Interviewer: How does a binder grip a helical surface that mixes lysines, arginines and acidic groups with exposed nonpolar side chains? That is the problem a DUF2383 domain-containing protein from Uliginosibacterium poses for our 68-residue minibinder.

The target: MSLRAEADLIKAVALTLQHAITTSEQFQGSNPALRKFADREIKKNRSRLLKLGKRVPENIPPVRQLAIAPDNEQSYVRAMLRNHARLLELIEHGSGLPLSADIKRTMEALSSNANAERTFLYTMEKS

The starting binder: SSLERIRRAFRAFMAGIQRAYDDFFDDDDDDDDDFDDDEDYKAFDRAVRPMKQKFLRFLQEELRRLRA

A model of the two together, with the target as the first chain:
Amino acid sequence: MSLRAEADLIKAVALTLQHAITTSEQFQGSNPALRKFADREIKKNRSRLLKLGKRVPENIPPVRQLAIAPDNEQSYVRAMLRNHARLLELIEHGSGLPLSADIKRTMEALSSNANAERTFLYTMEKS
Amino acid sequence: SSLERIRRAFRAFMAGIQRAYDDFFDDDDDDDDDFDDDEDYKAFDRAVRPMKQKFLRFLQEELRRLRA
Repeated sequence: MSLRAEADLIKAVALTLQHAITTSEQFQGSNPALRKFADREIKKNRSRLLKLGKRVPENIPPVRQLAIAPDNEQSYVRAMLRNHARLLELIEHGSGLPLSADIKRTMEALSSNANAERTFLYTMEKS
Repeated sequence: SSLERIRRAFRAFMAGIQRAYDDFFDDDDDDDDDFDDDEDYKAFDRAVRPMKQKFLRFLQEELRRLRA
């Protein structure tokens, strides 16, 4: 059960990273800081998915393409904030599991990165 | 006015965070594909922490003036 629980966590995290990629690929806004952020999200999460995919026995289906609202910058910022909240929630639930040392280190790194990205995204959110 | 000073300080604080993020997460240097992002987060937090403290001290002082 611990190996299955770890695999289930990896799948859920991978789907969340796929969602971040798809959301960033669909972003059509012109704000230069958000363009850099989105491009970085795509590159980094593709690499993370390749490494995580080695641990999951089944293919993870792609997330469906999202419709873009008229306020693309704010809808992107809010979508990415929701994405990172989900990611951090998954990692927190996983902290109670008997994870392998390699996966535990990976989840800690993802958590640290997600928190830094949330700090940046908050600076781009309009109240 | 107090409100205008707060808004200006908040914008400067936000711009500082955005610059720090760009500096620490340069998208031209991404040949690193491992999962070791903790050091990047720690470095970013260390850079922005004094900015947060400065803004919070400024805000507390402005609120104290409004209460007096």

Designer: The structures and outcomes here are all computed predictions, untested by experiment. The starting binder has no reliable placement on the target.

Interviewer: What does Gln18→Thr/Tyr21→Lys/Asp37→Ser do to the binder?

Designer: There are no dependable starting contacts, and predicted affinity falls. The placement stays uncertain, so contacts cannot explain why.

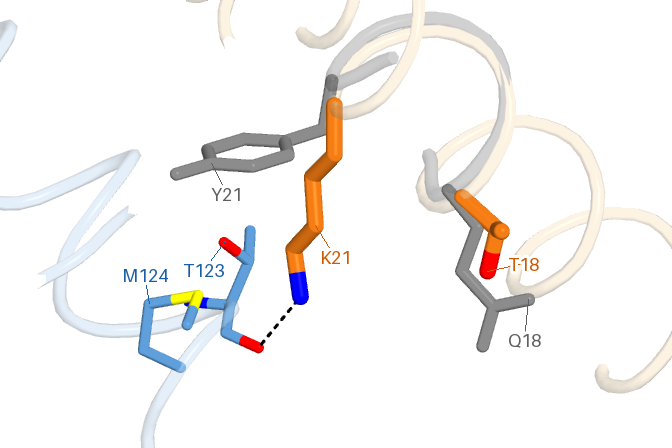
Gln18→Thr/Tyr21→Lys near target Thr123 and Met124, with the old binder overlaid on the new pose, old side chains gray, new ones orange and target residues blue. Dashes in these pictures mark polar contacts in a single prediction; the text goes by what most predictions agree on, which may be fewer bonds.

Interviewer: And Tyr21→His/Asp26→Gly/Asp36→Glu?

Designer: This design underperforms the start in silico, and also finds no clear position.

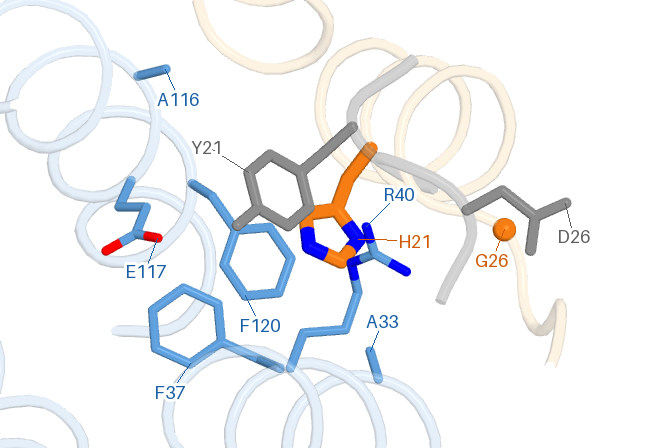
Tyr21→His/Asp26→Gly near target Phe37, Arg40 and Phe120.

Interviewer: What about Tyr21→Asp/Asp27→Glu/Asp38→Val?

Designer: It is inferior to the start by the score, and still unplaced. All three designs remove Tyr21, but none isolates it.

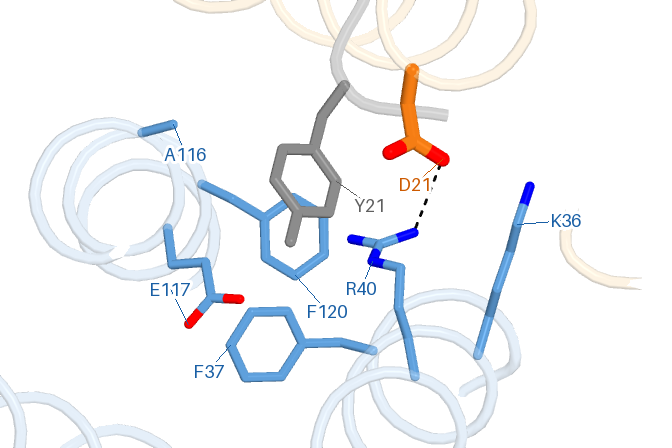
Tyr21→Asp near target Phe37, Glu117 and Phe120.

Interviewer: And Asp22→Glu/Asp37→Leu/Asp38→Ile?

Designer: Predicted affinity rises over the unplaced start, making this the best design so far. A defined pose appears: in the binder's second helix, Ile38 rests against target Ala109 and Leu37 grazes target Lys44, while Glu22 in the first helix brushes target Ala33. Trading two charges for nonpolar side chains may supply a surface that is easier to bury.

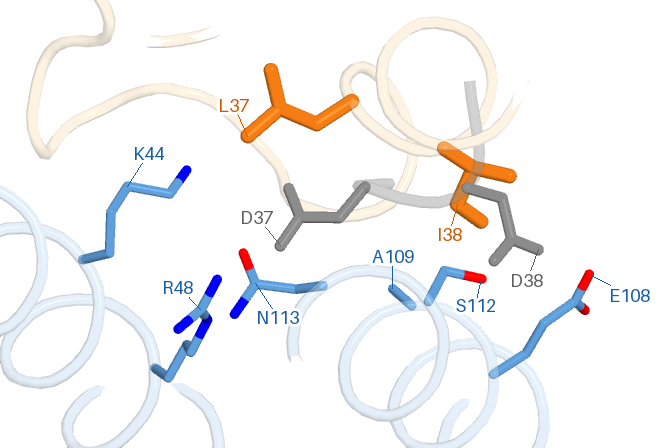
Asp37→Leu/Asp38→Ile near target Lys44, Ala109 and Asn113.

Interviewer: Building on that, what about Ile17→Leu/Gln18→Asp/Tyr21→Phe in the first helix?

Designer: Ile17 touches target Thr123, while Gln18 hydrogen-bonds to it and touches target Met124. Tyr21 lies against target Phe37, Glu117 and Phe120 and hydrogen-bonds to target Arg40. Predicted affinity falls sharply, and the pose becomes uncertain. Lost hydrogen bonds could contribute, since phenylalanine lacks the hydroxyl and aspartate lacks the amide.

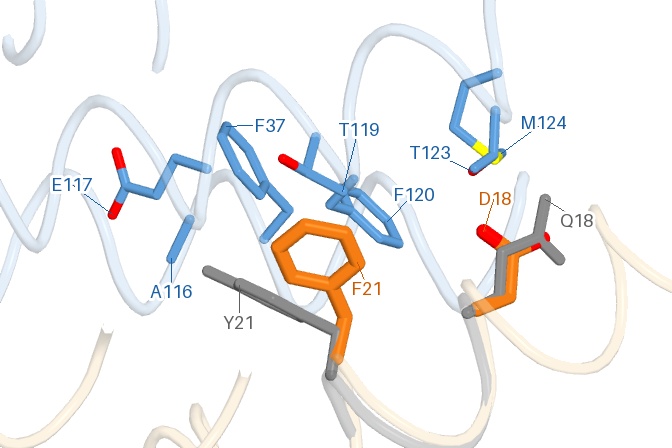
Gln18→Asp/Tyr21→Phe overlaid on the earlier pose, near target Phe37, Phe120 and Thr123.

Interviewer: What happens with Phe35→Asp alone?

Designer: Phe35, in the second helix, leans on target Arg105. The replacement is expected to enhance affinity greatly, and is carried forward. Asp35 forms a salt bridge with that arginine, which apparently prefers an opposite charge to a ring. Binder Asp34 also gains a hydrogen bond to target Thr106, and Tyr21 reaches target Ala116, although the binder's loop loses salt bridges to target Arg40 and Lys51.

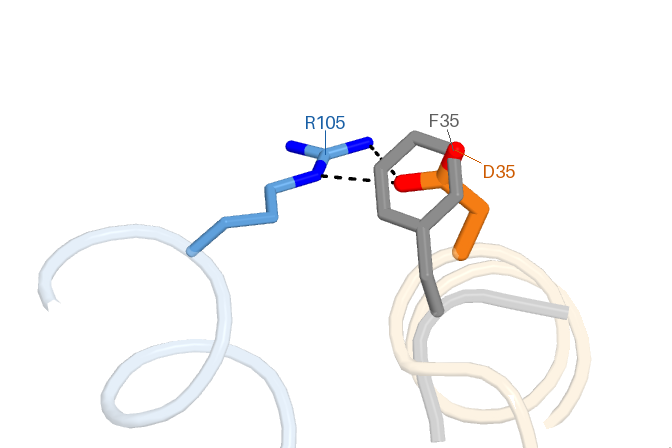
Phe35→Asp beside target Arg105.

Interviewer: And Tyr21→His?

Designer: The tyrosine now contacts target Phe37, Ala116, Glu117 and Phe120. With histidine, the design is far less likely to bind, by the model. Only the two phenylalanines stay in contact, suggesting that the smaller, more polar ring fills this patch poorly.

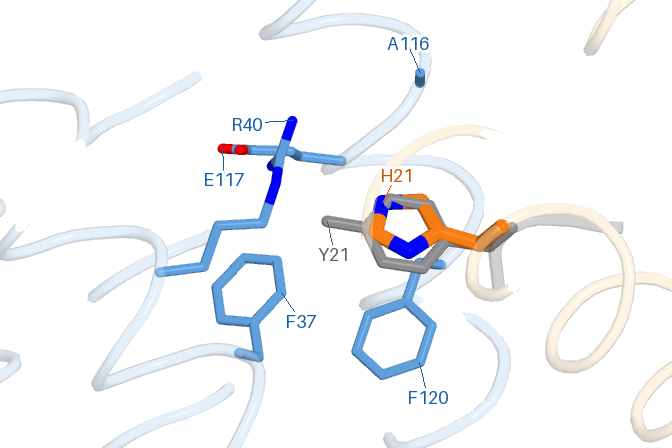
Tyr21→His among target Phe37, Ala116, Glu117 and Phe120.

Interviewer: How does Asp28→Glu/Asp35→Tyr fare?

Designer: Asp28, in the loop, skims target Lys43, and Asp35 pairs with target Arg105. Predicted affinity falls steeply. Neither new residue keeps a stable contact, and binder Ile38 loses that arginine too. The missing salt bridge is the likeliest cause, though two things change together.

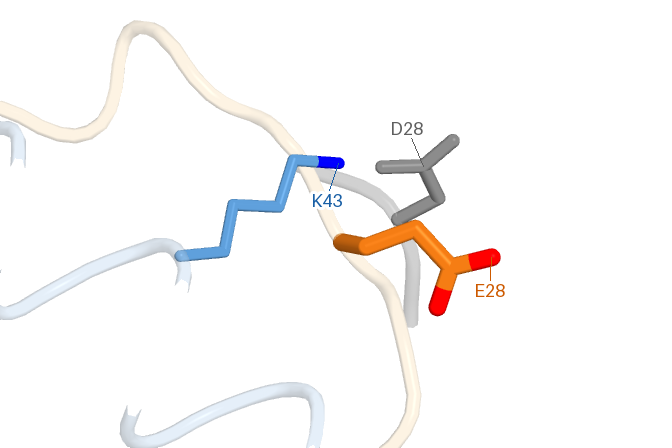
Asp28→Glu beside target Lys43.

Interviewer: What about Tyr21→Glu?

Designer: Tyr21 covers the patch around target Phe37 and Phe120. This design is far inferior by the score and has no reliable pose. Glutamate probably sacrifices ring packing while bringing a negative charge near target Glu117.

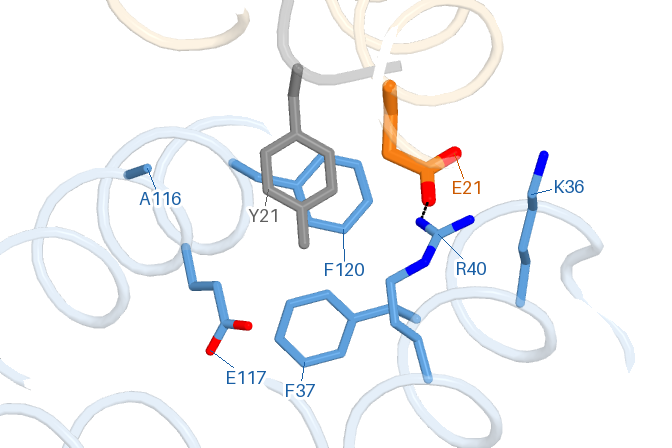
Tyr21→Glu near target Phe37, Glu117 and Phe120.

Interviewer: And Asp26→Ser/Asp32→Glu/Asp34→Lys?

Designer: Asp26 touches target Lys36, and Asp32 pairs with target Lys44. Asp34, in the second helix, forms a salt bridge with target Lys51 and a hydrogen bond with target Thr106. The replacements are expected to reduce affinity greatly, and no clear placement survives. Reversing a charge between target Lys51 and Arg105 plausibly causes repulsion, though the loop changes may contribute.

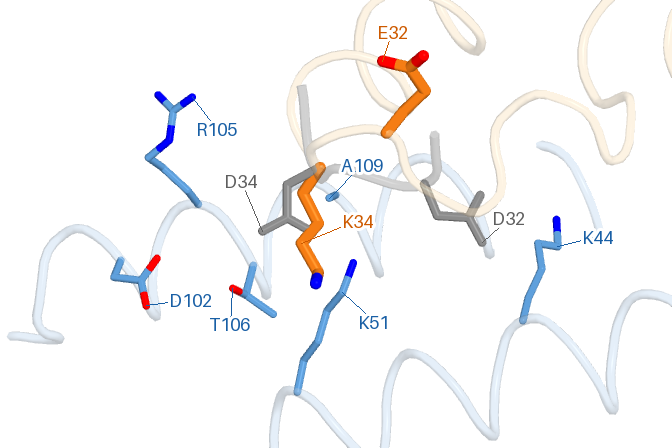
Asp32→Glu/Asp34→Lys near target Lys44, Lys51, Arg105 and Thr106.

Interviewer: What comes of Asp34→Leu/Leu37→Met/Ile38→Val?

Designer: Alongside those polar contacts of Asp34, Leu37 meets target Ala109 and Asn113, and Ile38 meets target Arg105, Glu108 and Ala109. The design underperforms badly in silico. Leu34 still touches the target but makes neither polar bond, while Met37 and Val38 keep only target Ala109. Both kinds of loss probably matter.

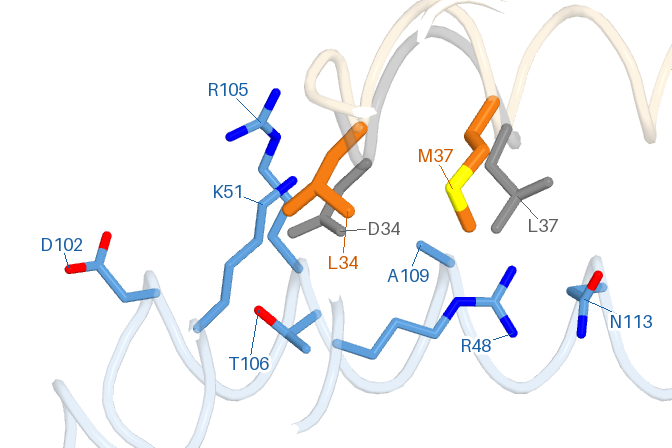
Asp34→Leu/Leu37→Met near target Lys51, Thr106, Ala109 and Asn113.

Interviewer: And Ile38→Thr by itself?

Designer: Ile38 spans target Arg105, Glu108 and Ala109. Predicted affinity falls a long way. Threonine only grazes target Glu108, Ala109 and Ser112, so the position seems to need more nonpolar bulk.

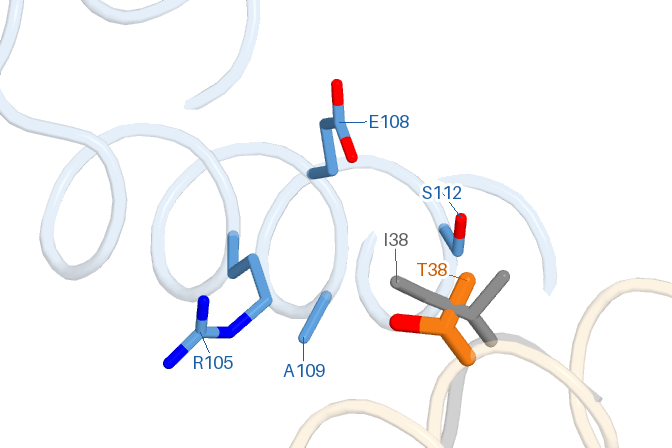
Ile38→Thr near target Arg105, Glu108, Ala109 and Ser112.

Interviewer: What about Met14→Ala/Arg49→Ala?

Designer: Met14, in the first helix, touches target Thr123, while Arg49 has no lasting contact. The design is less likely to bind, by the model. Ala14 still reaches that threonine, but binder Gln18 stops packing against it, and binder Tyr21 and Phe25 lose target Ala116. Binder Tyr41 gains a hydrogen bond to target Asn113, so the helices may settle differently.

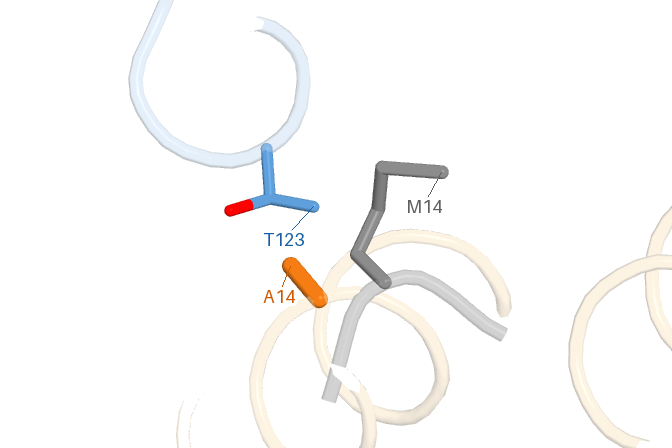
Met14→Ala beside target Thr123.

Interviewer: And Asp23→Ala/Met51→Leu?

Designer: These sit in the first and second helices, and neither holds the target. The design is superior by the score and becomes the best design so far. The new residues make no stable contacts either, so the interface doesn't explain it. Alanine favors helices more than aspartate does, which might steady the fold.

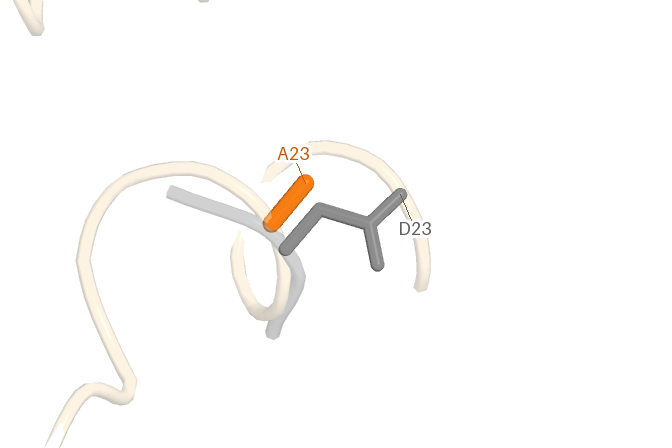
Asp23→Ala, with no target residue near enough to draw.

Interviewer: From there, what does Gln18→Arg do?

Designer: Gln18 lies against target Phe120 and Thr123, hydrogen-bonding to the latter. Predicted affinity is essentially unchanged, and glutamine stays. Arginine keeps both neighbors and bonds to the threonine's backbone, apparently a comparable arrangement.

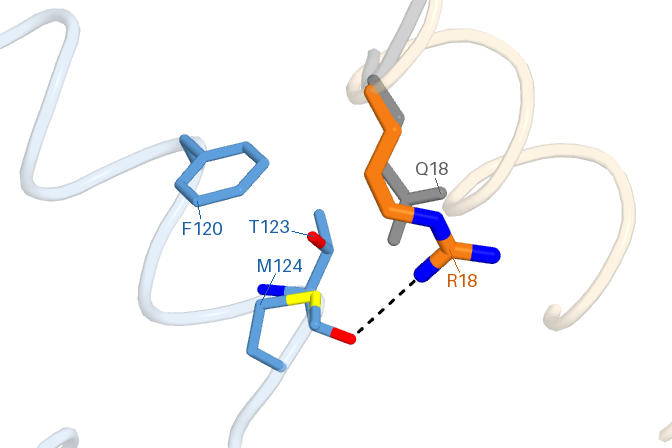
Gln18→Arg near target Phe120, Thr123 and Met124.

Interviewer: And Tyr21→His in this background?

Designer: Tyr21 still touches target Phe37, Ala116, Glu117 and Phe120. The replacement is expected to reduce affinity sharply. Histidine retains only target Phe120, and binder Phe25 loses its packing against target Arg40, again suggesting poor coverage of the patch.

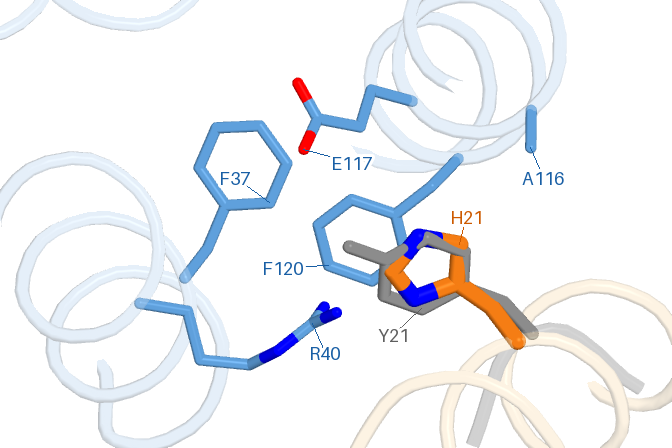
Tyr21→His near target Phe37, Arg40 and Phe120.

Interviewer: What about Met14→Val/Tyr21→His/Asp33→Gly?

Designer: Met14 meets target Thr123, Tyr21 fills its patch, and the loop's Asp33 has no regular partner. The design is far inferior by the score. Val14 keeps the threonine contact, but His21 touches only target Phe120. Given its effect alone, histidine could account for the result.

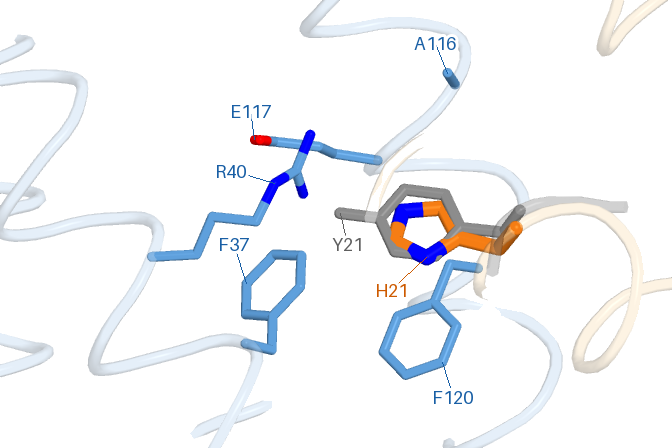
Tyr21→His near target Phe37, Ala116 and Phe120.

Interviewer: How does Gln18→Arg/Phe24→Asn compare?

Designer: Gln18 contacts target Phe120 and Thr123, whereas Phe24 has no stable target partner. Predicted affinity falls. Arg18 keeps those neighbors and adds target Met124, while binder Ile17 loses target Thr119. Since arginine alone is neutral, suspicion falls on Asn24, which may destabilize the first helix.

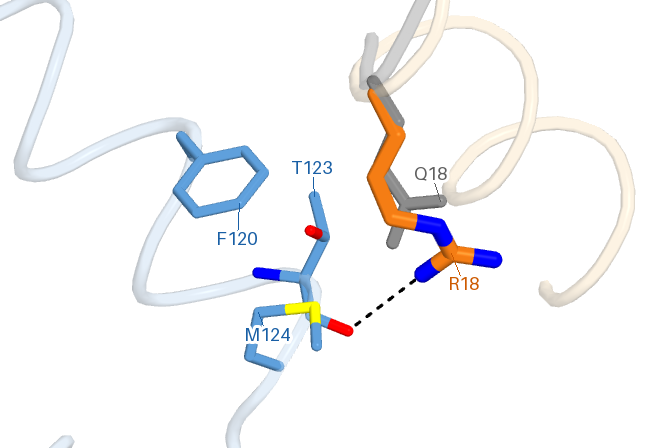
Gln18→Arg beside target Phe120, Thr123 and Met124.

Interviewer: And Asp27→Gly?

Designer: Asp27, in the loop, makes no lasting target contact. The design performs about the same in silico, so aspartate stays. Glycine makes none either, suggesting that this side chain contributes little.

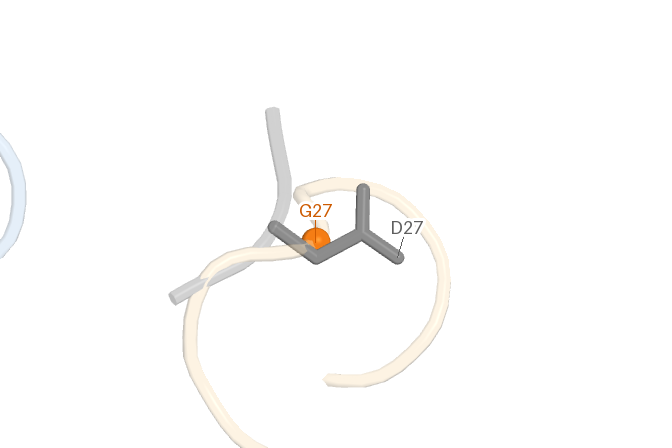
Asp27→Gly, with no target residue near enough to draw.

Interviewer: Which design is best overall?

Designer: The one carrying Asp22→Glu/Asp23→Ala/Phe35→Asp/Asp37→Leu/Asp38→Ile/Met51→Leu. It far outperforms the start in silico, with a confidently predicted interface.

Its sequence: SSLERIRRAFRAFMAGIQRAYEAFFDDDDDDDDDDDLIEDYKAFDRAVRPLKQKFLRFLQEELRRLRA

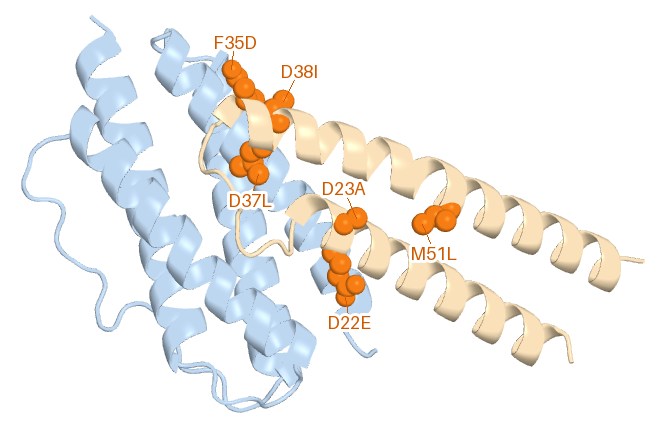
The final complex, with the target pale blue, the binder pale orange and side chains that differ from the start as orange spheres.

Interviewer: So what does this target want from a binder?

Designer: The predictions favor nonpolar packing along two helices, with acidic residues facing the target's positive charges. In the first helix, they favor a large aromatic side chain, Tyr21, against target Phe37, Ala116 and Phe120. Binder Met14 and Ile17 rest on target Thr123, and position 18 accepts a long hydrogen-bond donor, glutamine or arginine.

In the second helix, they favor Asp35 opposite target Arg105 and a bulky nonpolar Ile38 over target Ala109, both supported by single replacements. Asp34, facing target Lys51 and Thr106, also looks valuable, though its evidence comes from combined replacements. Binder Leu37, Tyr41 and Phe44 extend the packing, and the loop's Asp26 pairs with target Lys36.

The predictions argue against smaller polar or charged residues at binder position 21, threonine at 38, aromatics at 35, and probably losing the acid at 34. Even residues with no stable target contact, such as binder Phe24, deserve care, because they may support the helices that carry the interface.